A binder for the HicB family antitoxin from Pseudomonadota has to deal with a chemically mixed site. A helix, a short strand and a loop place hydrophobic side chains next to acidic ones and exposed backbone groups. Covering the hydrophobic surface is generally favorable, but any polar group that loses its water in the process needs a new partner.

Target sequence: MLSYPAKILKDGDFFLVSFRDFYHEEPVTQGGTYEEALAMAADWLLSVATIAKEKQEELPQPSQAKN

Starting nanobody sequence: QVQLVESGGGLVQAGGSLRLSCAASGLISIIRRMAWFRRAPGKEREFVAAILLNGDSTYYADSVKGRFTISRDHAKNTVSLQMNSLRPEDTAVYYCAAGISNVVPGIGRPDDYDYWGQGTRVTVSA

A model of the two together, with the target as the first chain:
């Protein structure tokens, strides 16, 4: 199972989620709490994987946080 | 997979009203926003209206504000577009789109939507 690093930033009343490995790190999902944002991040990745399987496309290689 | 089916298009005189519906089926649990786009002959797809499914926030293109209303049927994942005070410029094929993101960035960009219907034709005669 591939694991992708997420960035979660508070913006007003929401925690915005972006991934450096997807969509130029633009926000892609959000939650009203940090815990909700983590759940939405996992949900979003699963949905991306589902769409990739439908289209027979491969997911990008995860960035590794060795740094 | 998600399937989107539009209905309710037709021919109407200027000043009239139509109500479009978009029925979603399949793996609908991943859908977080839905939108209407339209394409007039010889033009690119234009954003019309969108709704975020978490909290039912709505967004409209300036050209339709005050005339069109997007709404959701809570019993089904069906989204409707009530179009009032129609003008000949509203003539287009109307497309339903659905996406997995629940954020406003990209809400009016066709490329940021993951699923599309076949479209329903609306013709507004003078």
């Amino acid at each position: 199972m591939l694991s992708y690093p997420a960035k979660i930033l508070k913006d007003g009343d929401f925690f915005l989620v972006s991934f450096r490995d997807f969509y130029h790190e633009e926000p892609v999902t959000q939650g009203g709490t940090y815990e909700e944002a983590l759940a939405m991040a996992a949900d979003w990745l699963l949905s991306v994987a589902t769409i990739a399987k439908e289209k027979q496309e491969e997911l990008p290689q995860p960035s590794q946080a060795k740094n | 997979q998600v399937q989107l089916v539009e209905s309710g298009g037709g021919l109407v005189q200027a000043g009239g009203s139509l109500r479009l519906s978009c029925a979603a089926s399949g793996l609908i649990s991943i859908i977080r926003r839905m939108a209407w786009f339209r394409r007039a002959p010889g033009k690119e797809r234009e954003f019309v209206a969108a709704i975020l499914l978490n909290g039912d926030s709505t967004y409209y293109a300036d050209s339709v504000k005050g005339r069109f209303t997007i709404s959701r049927d809570h019993a089904k994942n069906t989204v409707s577009l009530q179009m009032n005070s129609l003008r000949p410029e509203d003539t287009a094929v109307y497309y339903c789109a659905a996406g997995i993101s629940n954020v406003v960035p990209g809400i009016g960009r066709p490329d940021d939507y993951d699923y599309w219907g076949q479209g329903t034709r609306v013709t507004v005669s003078a």

All structures and binding outcomes described here were predicted computationally, and none was measured. Residues are numbered sequentially along each chain, not by an antibody scheme. Every mutation was made in the nanobody, and each variant was compared with the working design, the best one up to that point.

## Variant 1: N102E

N102 in CDR3 hydrogen-bonded to T29 and Q30 on the target's strand. With glutamate in its place, the variant ranked worse and gave no reliable complex. Glutamate is longer, is charged and lacks the amide's hydrogen-bond donor, so it probably fitted the strand poorly.

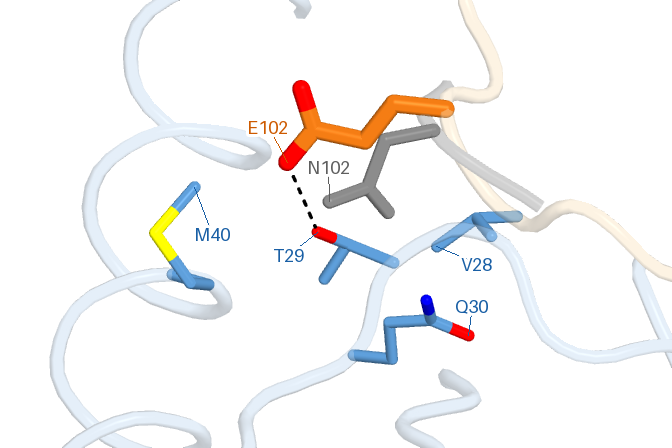
N102E near target V28, T29, Q30 and M40, with the old side chain gray, the new one orange and target residues blue. Each close-up shows one of several predicted models, with close polar atoms joined by dashes; the text follows the consensus of the predictions, so the two can differ.

## Variant 2: I30T

I30 in CDR1 rested against S47 on the target's helix. Threonine was predicted to be harmful, and the binding geometry became uncertain. It keeps isoleucine's branching but is smaller and more polar, and may have covered the helix less well.

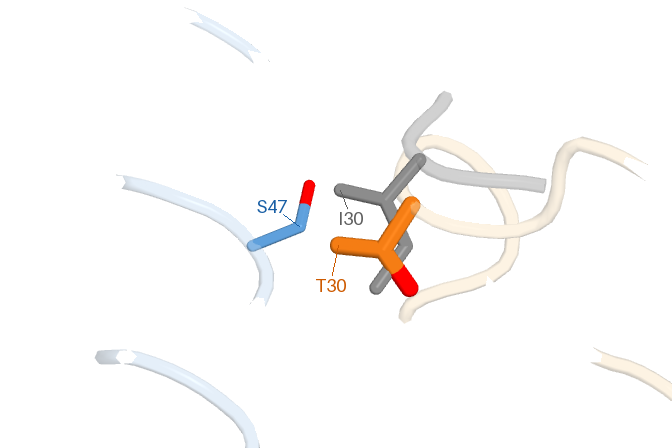
I30T beside target S47.

## Variant 3: R109I

R109 in CDR3 formed a salt bridge with E26 in the target's loop. The mutation to isoleucine was expected to reduce affinity. No dependable complex emerged, but a hydrocarbon side chain cannot pair with a carboxylate, making the lost charge a likely cause.

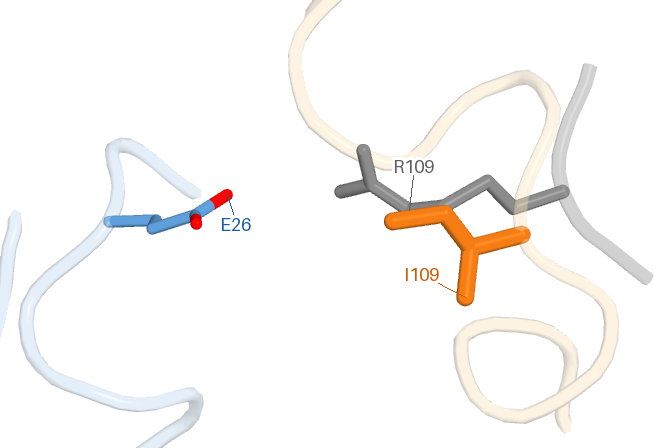
R109I beside target E26.

## Variant 4: Y115K

Y115 in CDR3 lay against target I51 and hydrogen-bonded to target E54. The lysine variant ranked worse and could not be placed with confidence. Although lysine could in principle pair with E54, it is probably a poor substitute for a broad ring against I51.

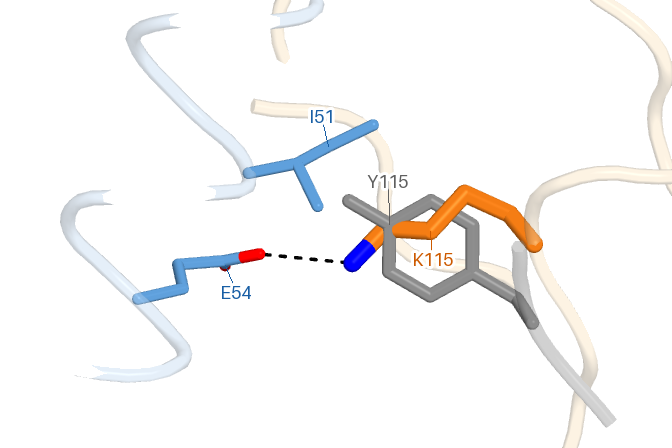
Y115K with target I51 and E54.

## Variant 5: V103M

V103 in CDR3 sat along the target's strand, touching V28, T29 and Q30. Methionine was predicted to be harmful and left the binding mode unresolved. Its long, flexible chain may suit this surface less well than a compact, branched one. The starting sequence remained the working design.

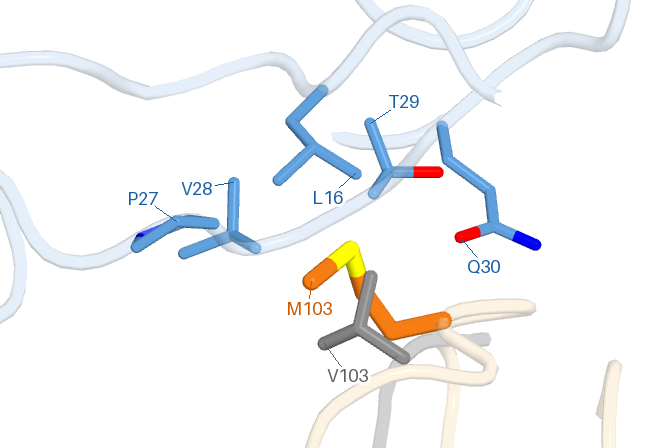
V103M with target L16, P27, V28, T29 and Q30.

## Variant 6: P105F

P105 in CDR3 made no consistent contact with the target. Phenylalanine here was expected to enhance affinity, and P105F entered the working design. The new ring lay against target P27. Aromatic faces pack well on proline rings, which plausibly explains the gain, although removing the binder's proline may also have relaxed CDR3.

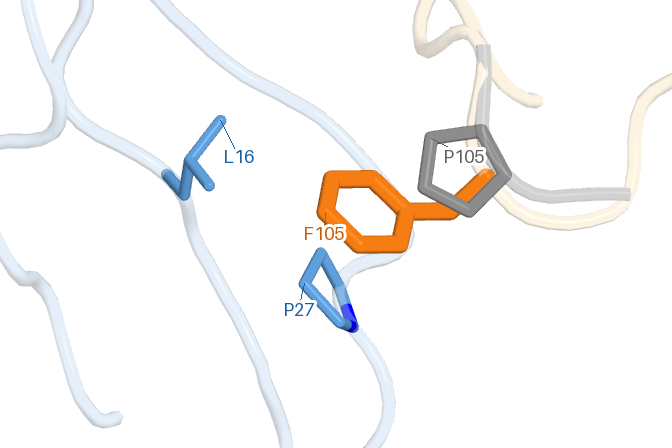
P105F with target L16 and P27.

## Variant 7: F105R

F105, now in contact with target P27, was exchanged for arginine. This variant ranked worse. R105 formed a salt bridge with target D11, but the P27 contact disappeared, as did a hydrogen bond from binder S101 to target W44. The new charge pair apparently did not repay those losses.

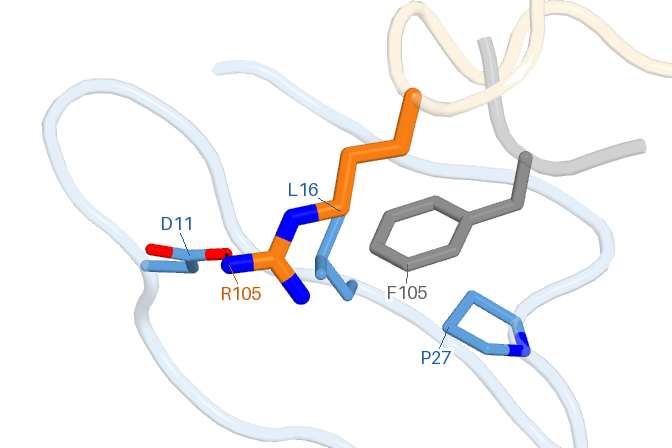
F105R with target D11, L16 and P27.

## Variant 8: Y115L

Leucine replaced Y115, the partner of target I51 and E54. The mutation was expected to reduce affinity sharply, and no trustworthy complex was obtained. Leucine is hydrophobic but cannot hydrogen-bond through its side chain. Taken with Y115K, this suggests that the position benefits from both a ring and a polar tip.

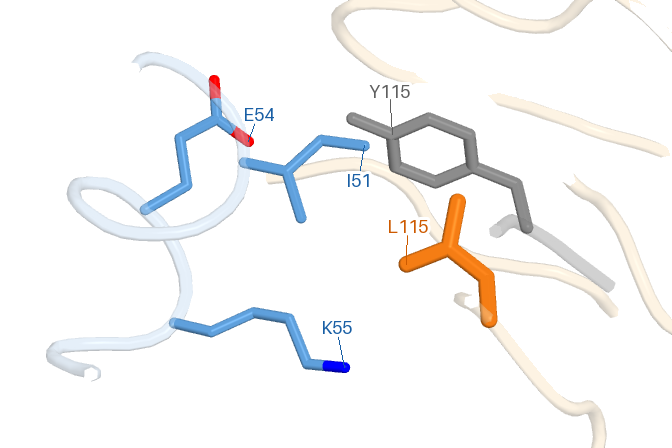
Y115L with target I51, E54 and K55.

## Variant 9: R32N/F105S

R32 in CDR1 formed a salt bridge with target D43, while F105 covered target P27. Replacing both with small polar residues was predicted to be very harmful, leaving no well-defined binding mode. Either loss could have contributed, and this variant cannot separate them.

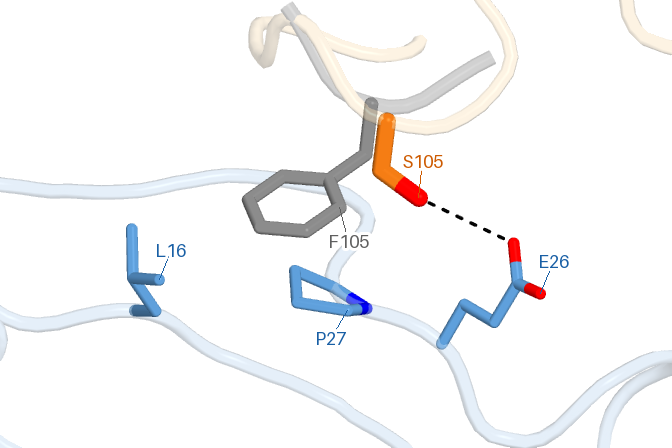
F105S with target L16, E26 and P27.

## Variant 10: D114L

D114 in CDR3 touched the hydrophobic I51 of the target. With leucine there, the variant ranked far worse and had no reliable placement. The I51 contact does not explain this result. Aspartate may have helped to hold CDR3 in shape.

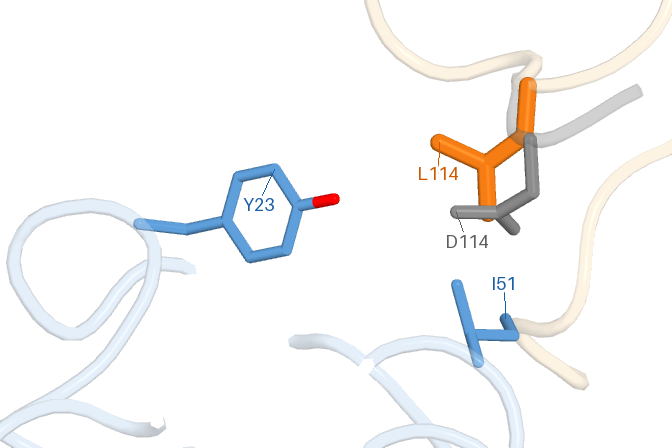
D114L with target Y23 and I51.

## Variant 11: I100S

I100 in CDR3 nestled among W44, S47, V48 and I51 on the target's helix. Serine was expected to reduce affinity greatly, and no convincing complex was modelled. A small hydroxyl side chain would probably leave this largely hydrophobic patch unfilled.

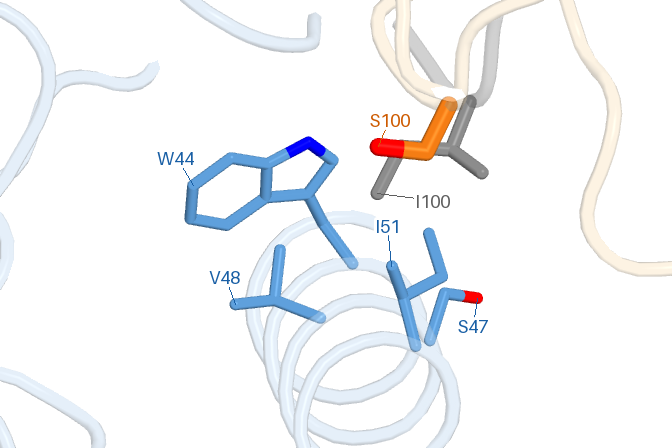
I100S with target W44, S47, V48 and I51.

## Variant 12: V103I

V103, lying along target V28, T29 and Q30, was enlarged by one carbon to isoleucine. The mutation was predicted to be harmless but offered no advantage, so it was not kept. I103 additionally reached target P27, binder F105 touched target E26, and binder D112 no longer sat close to that like charge. A lost backbone hydrogen bond from binder N102 to target Q30 may have offset these gains.

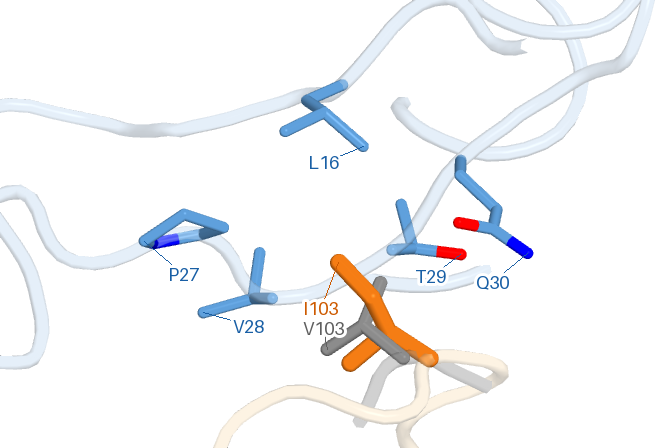
V103I with target L16, P27, V28, T29 and Q30.

## Variant 13: N54L/V103I

N54 in CDR2, which had no stable target contact, became leucine, while V103 on the target's strand again became isoleucine. The pair ranked better, and both mutations joined the working design.

L54 met target M40, I103 again reached target P27, and binder F105 touched target E26. Binder N102, however, lost its hydrogen bonds to target T29 and Q30. Because V103I alone was neutral, the gain probably depended on N54L, whose nonpolar side chain suits methionine, though the two mutations may have cooperated.

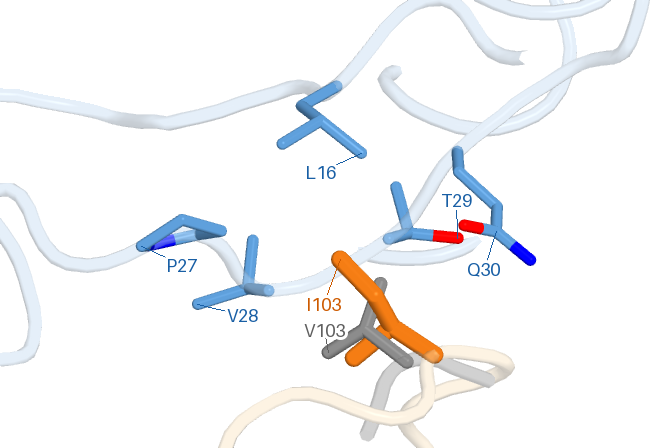
V103I in the double variant, with target L16, P27, V28, T29 and Q30.

## Variant 14: L52R

L52 in CDR2 only grazed target Q30. Arginine was predicted to be severely harmful, and the nanobody could not be positioned reliably. So slight a contact does not account for the effect, but a long, charged side chain may have crowded the interface or neighboring binder loops.

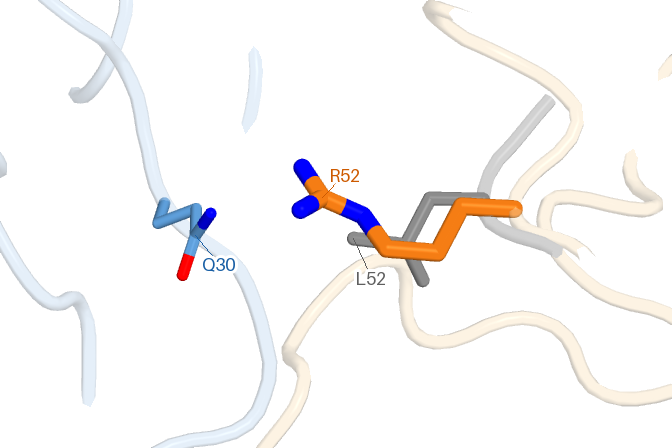
L52R beside target Q30.

## Variant 15: D112R

D112 in CDR3 had no persistent target contact at this stage, although it had started out near target E26. Reversing its charge was expected to enhance affinity, and D112R was carried forward. R112 formed a salt bridge with E26, lay against target Y23 and hydrogen-bonded to the backbone of target P27. Arginine's reach, positive charge and hydrogen-bond donors all appear to suit this acidic loop.

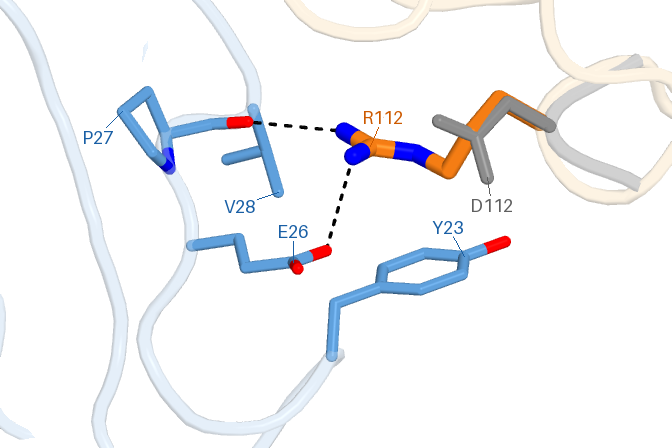
D112R with target Y23, E26, P27 and V28.

## Variant 16: I103R/F105Y

I103 covered target P27 through Q30, and F105 touched target E26 and P27. With arginine and tyrosine in their places, the variant ranked far worse and yielded no credible complex. Burying a charge against the strand could be costly, as could adding a hydroxyl to the ring, but neither mutation was tested alone.

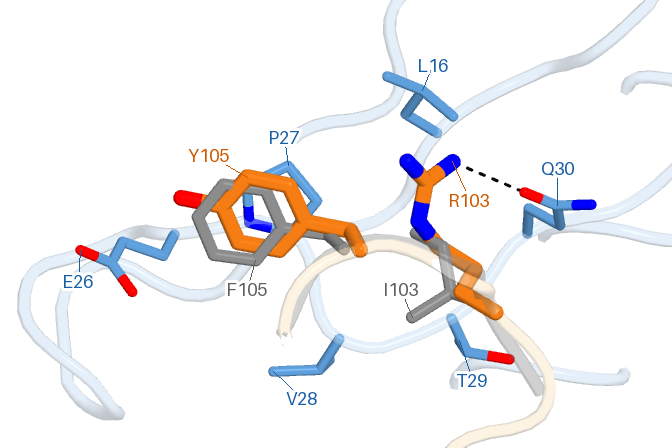
I103R/F105Y with target L16, E26, P27, V28, T29 and Q30.

## Variant 17: R32Q

Glutamine replaced R32, the salt-bridge partner of target D43. Predicted affinity was essentially unchanged, and the working design kept arginine. Q32 only brushed target M40, while binder L54 lost its contact with that residue. Neither the salt bridge nor the L54 contact therefore seems indispensable in this background.

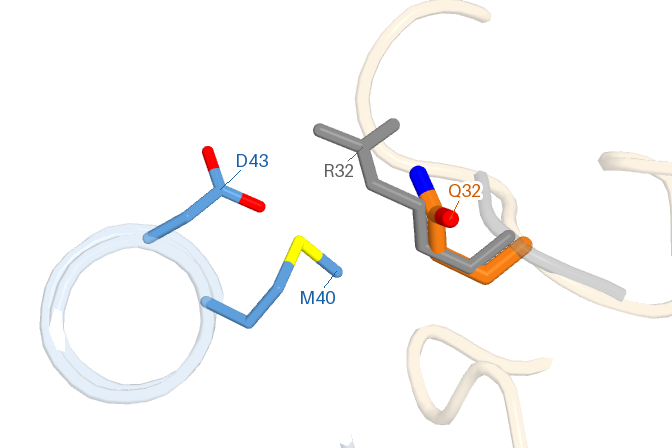
R32Q with target M40 and D43.

## Variant 18: I100V

I100, in contact with target W44, S47, V48 and I51, was shortened to valine. The variant ranked about the same and was not adopted. V100 retained only the S47 and I51 contacts. Set beside I100S, this suggests that a branched hydrophobic side chain matters more here than reaching the whole patch.

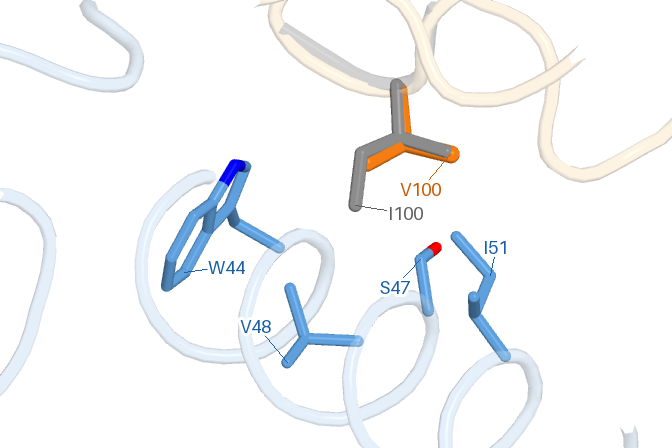
I100V with target W44, S47, V48 and I51.

## The final design

The best design carried N54L/V103I/P105F/D112R. It ranked far better than the start, and its interface was predicted with moderate confidence.

Final sequence: QVQLVESGGGLVQAGGSLRLSCAASGLISIIRRMAWFRRAPGKEREFVAAILLLGDSTYYADSVKGRFTISRDHAKNTVSLQMNSLRPEDTAVYYCAAGISNIVFGIGRPDRYDYWGQGTRVTVSA

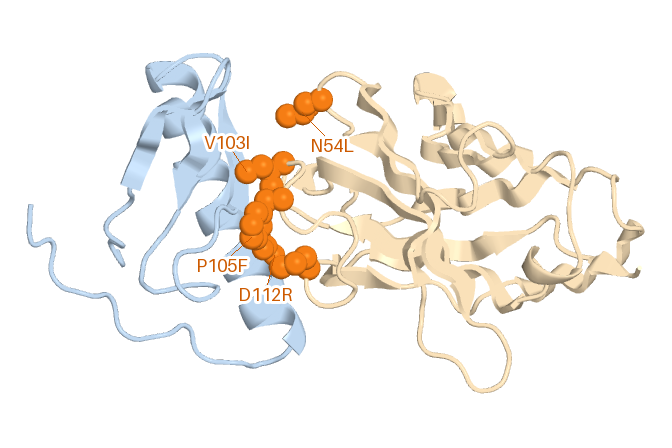
The final complex, with the target pale blue, the binder pale orange and side chains that differ from the start as orange spheres.

## What the target asks of a binder

The predictions favor an interface carried mainly by CDR3. Against the target's helix, they favor isoleucine or valine at binder position 100, aspartate at 114 and tyrosine at 115. Along the strand, they favor valine or isoleucine at 103 and asparagine over glutamate at 102. The target's loop is best matched by phenylalanine at 105, covering P27, and arginines at 109 and 112, pairing with E26. Outside CDR3, hydrophobic residues at 30, 52 and 54 are preferred, while 32 accepts arginine or glutamine.

The changes to avoid, by the same predictions, are small polar residues at 30 or 100, methionine at 103, arginine at 52 or 105, and loss of the charge at 109 or 114. Trading an aromatic ring at 105 or 115 for a positive charge is also disfavored, even with a target carboxylate within reach.